Q: The target is a BolA family transcriptional regulator from Pseudomonadota: MNNDKLISEVKELLSKRFNTTRIEIIDDSENHVGHSGNSGGAHLNLEIVSVDFEGLSRVERHKFIYKCLDGFIPVKIHALKVLALSPSEL
The starting binder is a nanobody: DVQLQASGGGSVQAGGSLRLSCVASQNITLFNQMGWYRQVPGSQRERVALIIGDLSMYAGSVEGRFTISRDNAKNSIYLQMNNLKPEDSAVYYCRAYRGRFYWGQGTQVTVSS
Where do they meet?

A: The target offers Phe18 and Phe64, a stretch from Val51 to Leu56, and a helix bearing Glu60, Lys63, Lys67 and Cys68. The nanobody faces these with its three CDR loops and framework Arg47. Numbering is sequential along each chain, not by an antibody scheme. All structures and binding outcomes here are computed predictions, not measurements.

Q: What does the binder mutation p.Tyr58Glu do, in CDR2?

A: Computed binding goes up, and the mutation is kept. Neither side chain touches the target steadily. The target's Leu56 trades contact with binder Gln33 for binder Leu50, which does not clearly explain the gain.

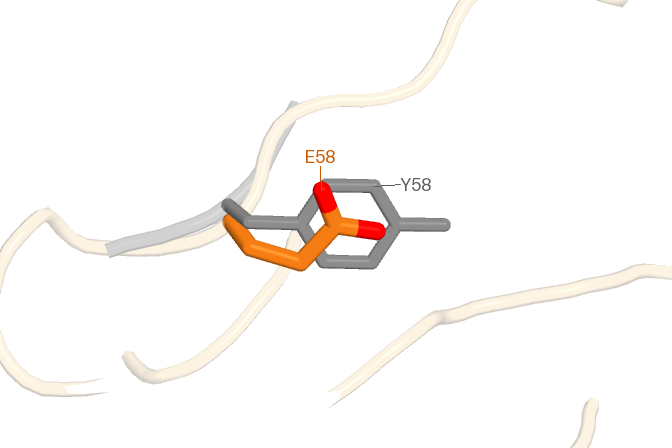
In p.Tyr58Glu, the old side chain is gray and the new one orange, with no target residue, otherwise blue, close enough to draw. The close-ups each come from a single predicted structure, whose polar contacts are dashed; the discussion ignores those that don't recur across predictions.

Q: What about p.Ile52Val in CDR2 with p.Tyr97Ser in CDR3?

A: Computed binding goes far down from the best design so far. Binder Ile52 lay against the target's Phe18, Asp52 and Phe64, and binder Tyr97 against its Glu54. With both shortened, the mutant cannot be placed reliably, and either change could be responsible.

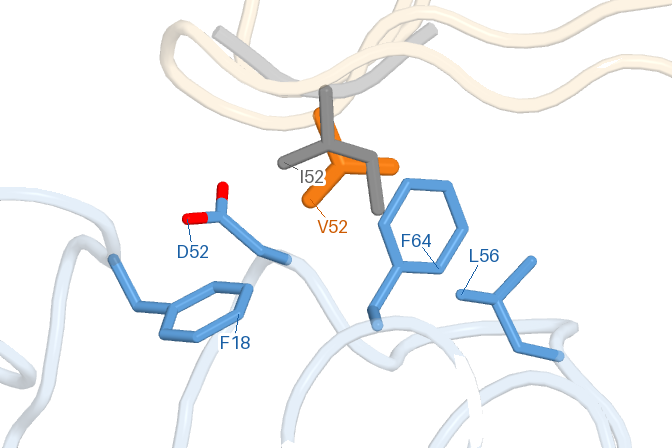
The p.Ile52Val mutation is shown with target Phe18, Asp52, Leu56 and Phe64.

Q: And p.Gln33Asn in CDR1 with p.Met57Val in CDR2?

A: This pair raises computed binding, and both carry forward. Binder Asn33 preserves the hydrogen bonds to the backbone of target Asp52 and Glu54. Binder Val57 stays against target Lys63 and Phe64, exchanging Glu60 for Lys67. The binder's Ile52 also reaches target Phe53, and its Phe101 reaches target Gly55. Shorter side chains may allow a closer fit, though neither can be credited alone.

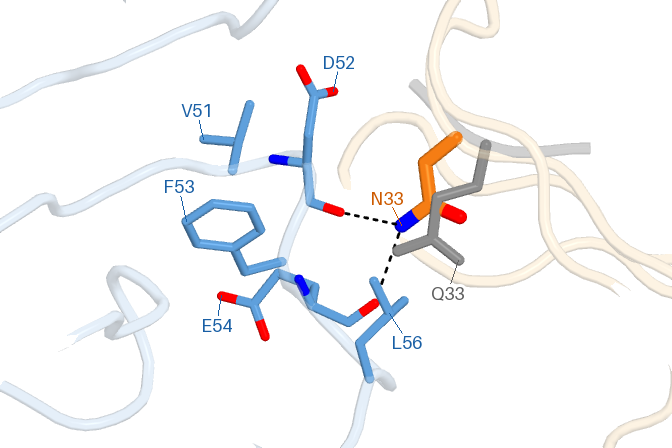
Target Val51, Asp52, Phe53, Glu54 and Leu56 surround p.Gln33Asn.

Q: How does p.Leu55Phe in CDR2 fare with p.Phe101Ile in CDR3?

A: There is a large fall in computed binding. Binder Leu55 touched target Phe64 and Cys68, while binder Phe101 covered target Glu54 and Gly55. No dependable pose emerges, so crowding by the new ring and loss of the old one both remain possible causes.

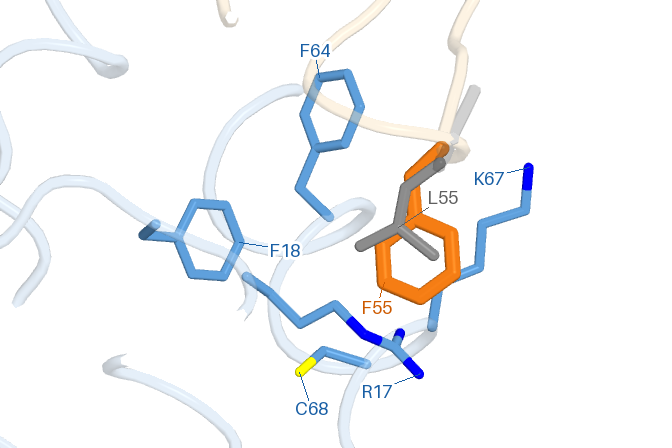
Here p.Leu55Phe appears with target Arg17, Phe18, Phe64, Lys67 and Cys68.

Q: What does p.Ile52Val do alone?

A: Computed binding holds about level, so isoleucine stays. Valine loses target Phe53 but retains Phe18, Asp52 and Phe64, apparently enough hydrophobic contact. This points to p.Tyr97Ser or the combination in the earlier double mutant, although the background has since changed.

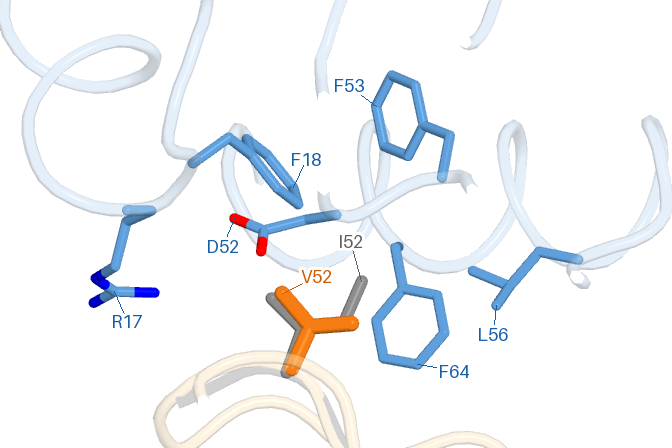
The p.Ile52Val mutation sits among target Arg17, Phe18, Asp52, Phe53, Leu56 and Phe64.

Q: What happens with p.Gly53Arg, in CDR2?

A: Computed binding rises, making this the best design so far. Glycine had no steady contact, and arginine only grazes target Lys16, Arg17 and Phe18. Other contacts shift, with binder Leu55 regaining target Phe18 and binder Asn33 meeting target Leu56. The benefit may therefore be indirect, perhaps through the loop's shape.

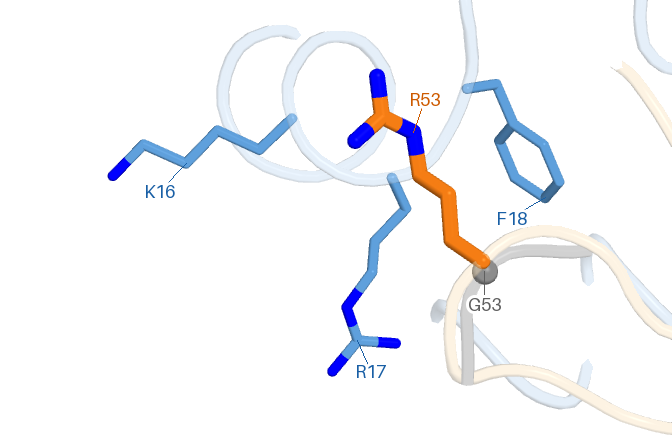
Target Lys16, Arg17 and Phe18 are drawn beside p.Gly53Arg.

Q: And p.Ile52Phe?

A: It sends computed binding sharply down. Isoleucine fitted among target Phe18, Asp52, Phe53 and Phe64, whereas the mutant has no trustworthy placement. Since valine is tolerated, the ring is probably too bulky for this space.

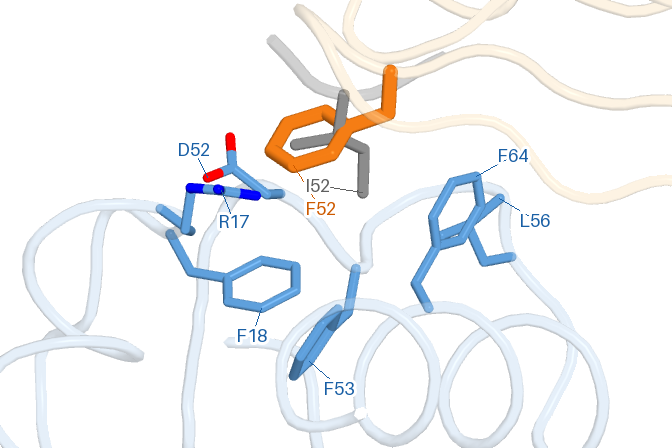
The p.Ile52Phe mutation is shown with target Arg17, Phe18, Asp52, Phe53, Leu56 and Phe64.

Q: What about p.Arg53Gly with p.Val57Asp?

A: Computed binding goes down a long way. Binder Asp57 forms salt bridges with target Lys63 and Lys67, but puts a charge against Phe64, where valine offered a nonpolar surface. Burying that charge may cost more than the bridges repay. The mutant also undoes the helpful arginine, so the blame cannot be divided.

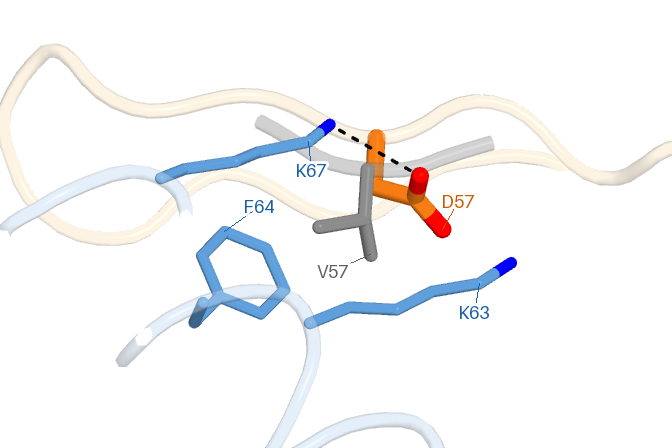
Target Lys63, Phe64 and Lys67 flank p.Val57Asp.

Q: What does p.Phe101Thr do?

A: Computed binding drops. Binder Phe101 rested on target Glu54 and Gly55, and threonine makes no lasting contact. The hydrogen bonds from binder Asn32 to target Asp52 and from binder Arg47 to target Gly55 also go, though Asn32 finds the backbone of target Val51. The broad ring may steady this edge of the interface.

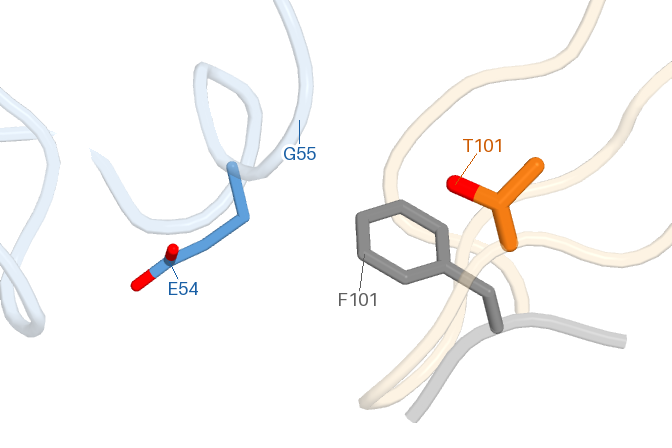
Here p.Phe101Thr appears with target Glu54 and Gly55.

Q: And p.Tyr97Ser by itself?

A: This lowers computed binding. Serine hydrogen-bonds to target Glu54, which the tyrosine lay against, while binder Asn32 loses its hold on target Asp52. An exposed hydrogen bond, competing with water, seems a poor substitute for the ring's surface.

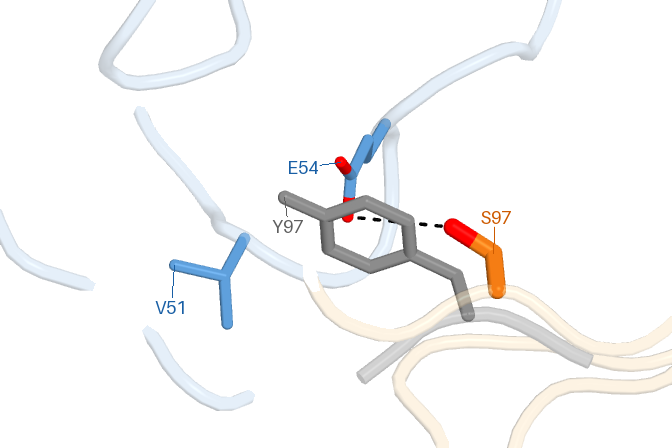
The p.Tyr97Ser mutation is drawn with target Val51 and Glu54.

Q: How does p.Asp54Ser fare, in CDR2?

A: Computed binding is essentially unchanged, and the mutation is not kept. Binder Asp54 formed a salt bridge with target Arg17 in the starting design but now only brushes it. Serine loses that touch, evidently at little cost.

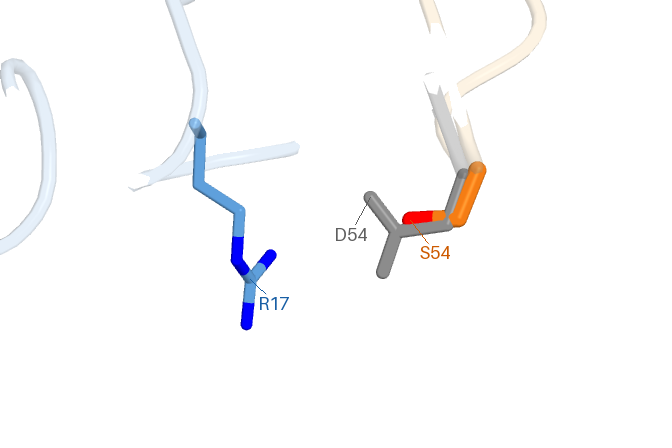
Target Arg17 is shown beside p.Asp54Ser.

Q: What about p.Arg95Phe, in CDR3?

A: Computed binding hardly moves, so arginine remains. It only skims target Glu54, Gly55 and Leu56, and phenylalanine makes no steady contact, suggesting a peripheral position.

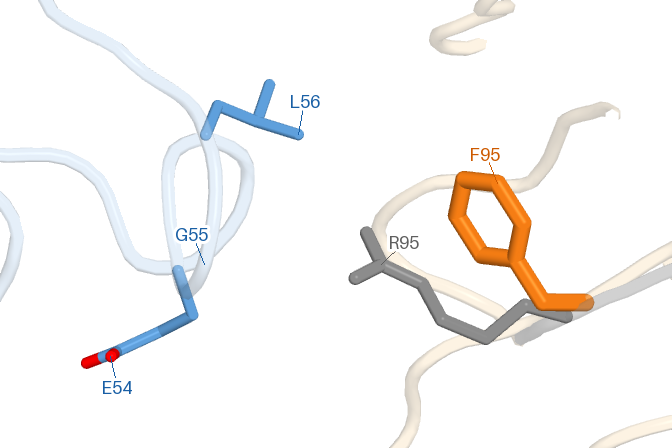
The p.Arg95Phe mutation appears with target Glu54, Gly55 and Leu56.

Q: What happens with p.Ile52Arg and p.Val57Met?

A: Computed binding falls steeply, and the nanobody takes a different pose. Both positions leave target Phe64. Binder Arg52 instead forms a salt bridge with target Glu89, close to the like charges of Arg58 and Arg61, and binder Met57 merely grazes target Arg58. Methionine suited the original pose earlier, so the likelier cause is a long, charged side chain at a hydrophobic position.

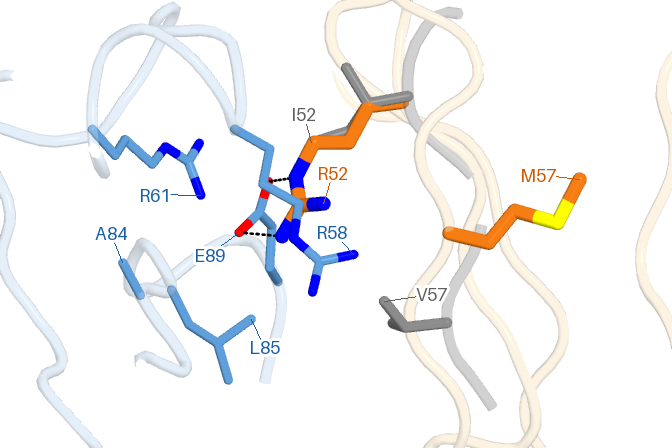
With the old binder laid onto the new pose, p.Ile52Arg and p.Val57Met are shown with target Arg58, Arg61, Ala84, Leu85 and Glu89.

Q: And p.Asn33Leu?

A: The drop in computed binding is large. Leucine touches target Asp52 and Leu56 but cannot make asparagine's hydrogen bonds to the backbone of Asp52 and Glu54. Similar in size, it probably leaves those polar groups covered without a partner.

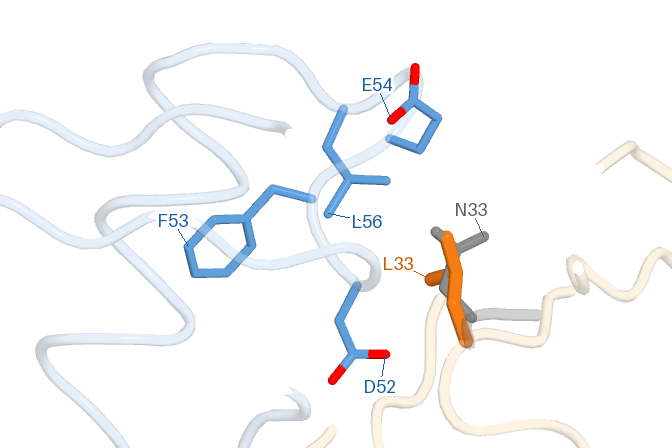
Target Asp52, Phe53, Glu54 and Leu56 surround p.Asn33Leu.

Q: What do p.Asp54Tyr and p.Phe101Tyr do together?

A: Computed binding goes down greatly. Binder Tyr54 loses the faint contact with target Arg17. Binder Tyr101 gives up target Glu54 but stays on Gly55 and hydrogen-bonds to its backbone. These modest changes do not explain such a fall, and neither mutation is isolated.

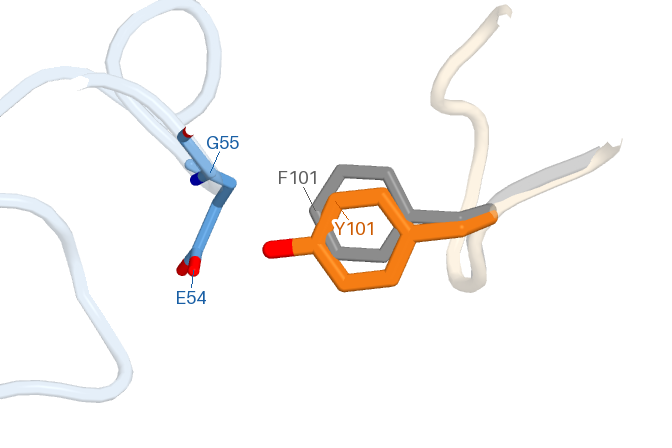
The p.Phe101Tyr mutation is drawn with target Glu54 and Gly55.

Q: What about p.Leu55Lys with p.Tyr97Thr?

A: Computed binding plunges, and the pose becomes uncertain. Lysine replaces a leucine that nestled against target Phe18, Phe64 and Cys68, bringing positive charge near target Lys67. Threonine removes the ring from target Glu54. Either could hurt.

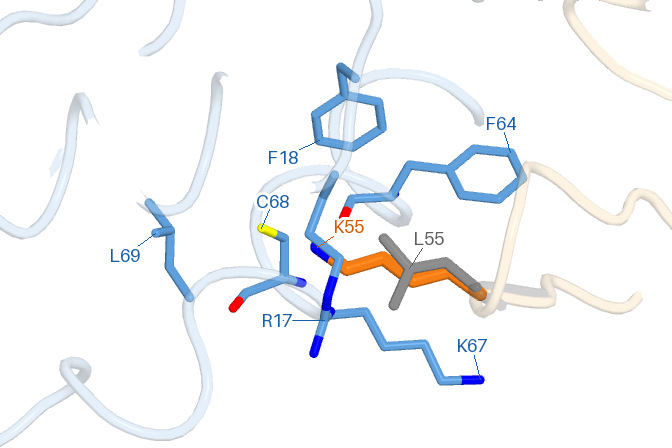
With the mutant laid onto the earlier pose, p.Leu55Lys is shown with target Arg17, Phe18, Phe64, Lys67, Cys68 and Leu69.

Q: How does p.Asn33Gln fare with p.Val57Leu?

A: Computed binding goes down. Binder Gln33 keeps the backbone hydrogen bonds, and binder Leu57 adds target Glu60 to Lys63 and Phe64. However, binder Ile52 loses target Phe53 and binder Phe101 loses target Gly55, contacts gained when positions 33 and 57 were shortened. The longer pair may hold the surfaces apart.

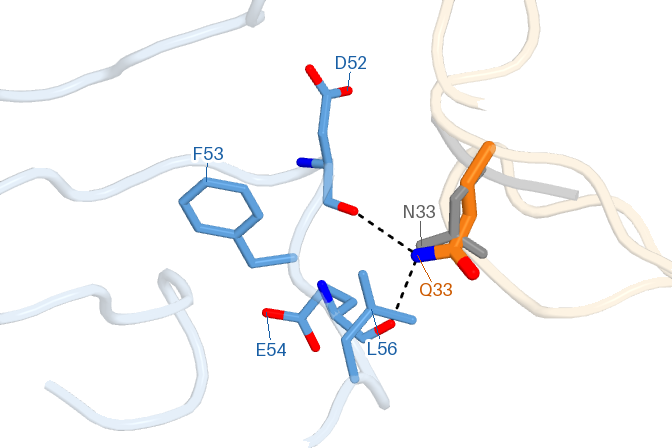
Here p.Asn33Gln appears with target Asp52, Phe53, Glu54 and Leu56.

Q: And p.Tyr97Phe?

A: Computed binding stays much the same, and tyrosine is retained. Phenylalanine lies against target Glu54 too, suggesting that the ring matters more than the hydroxyl.

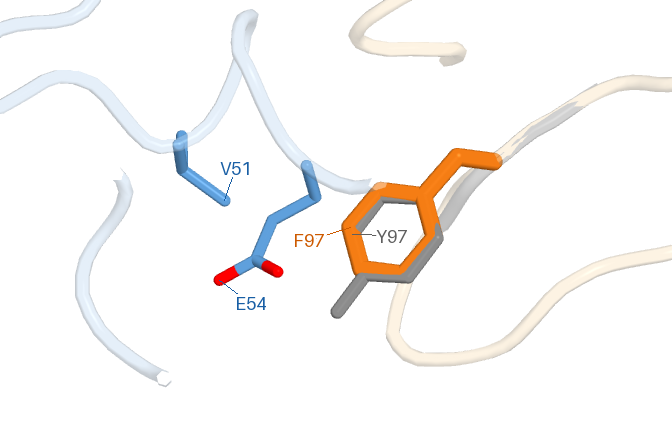
Target Val51 and Glu54 are drawn beside p.Tyr97Phe.

Q: Which design is best overall?

A: The one combining p.Gln33Asn, p.Gly53Arg, p.Met57Val and p.Tyr58Glu. Its computed binding is far above the start, and its interface is confidently predicted.
Its sequence is: DVQLQASGGGSVQAGGSLRLSCVASQNITLFNNMGWYRQVPGSQRERVALIIRDLSVEAGSVEGRFTISRDNAKNSIYLQMNNLKPEDSAVYYCRAYRGRFYWGQGTQVTVSS

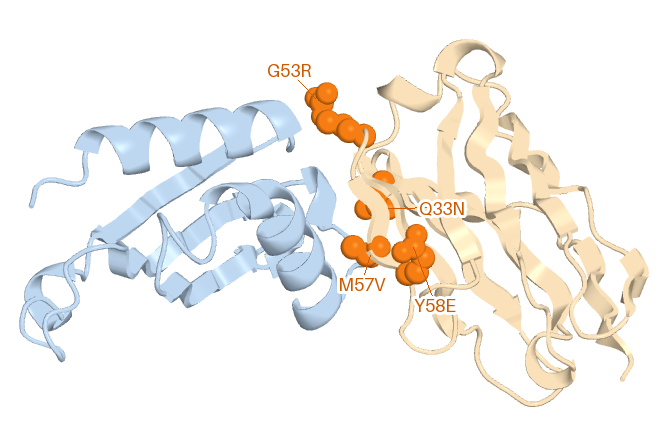
The final complex shows the target in pale blue, the binder in pale orange and side chains differing from the start as orange spheres.

Q: What does this target want from a binder?

A: The predictions favor aliphatic side chains around target Phe18 and Phe64: binder Leu50, isoleucine or valine at 52, Leu55 and Val57. They favor an amide at binder position 33 for the target's backbone, with asparagine preferred alongside Val57, and rings at 97 and 101 over target Glu54 and Gly55. Binder Arg53 and Glu58 help for less clear reasons.

Binder Asn32, Arg47 and Ser56 make polar contacts with target Asp52, Glu60 and Lys67, respectively, but are never varied. The predictions argue against a bulky ring at binder position 52, leucine at 33, and small polar residues at 97 or 101. Charges at 52, 55 or 57 also look unfavorable, although each appears only in a double mutant.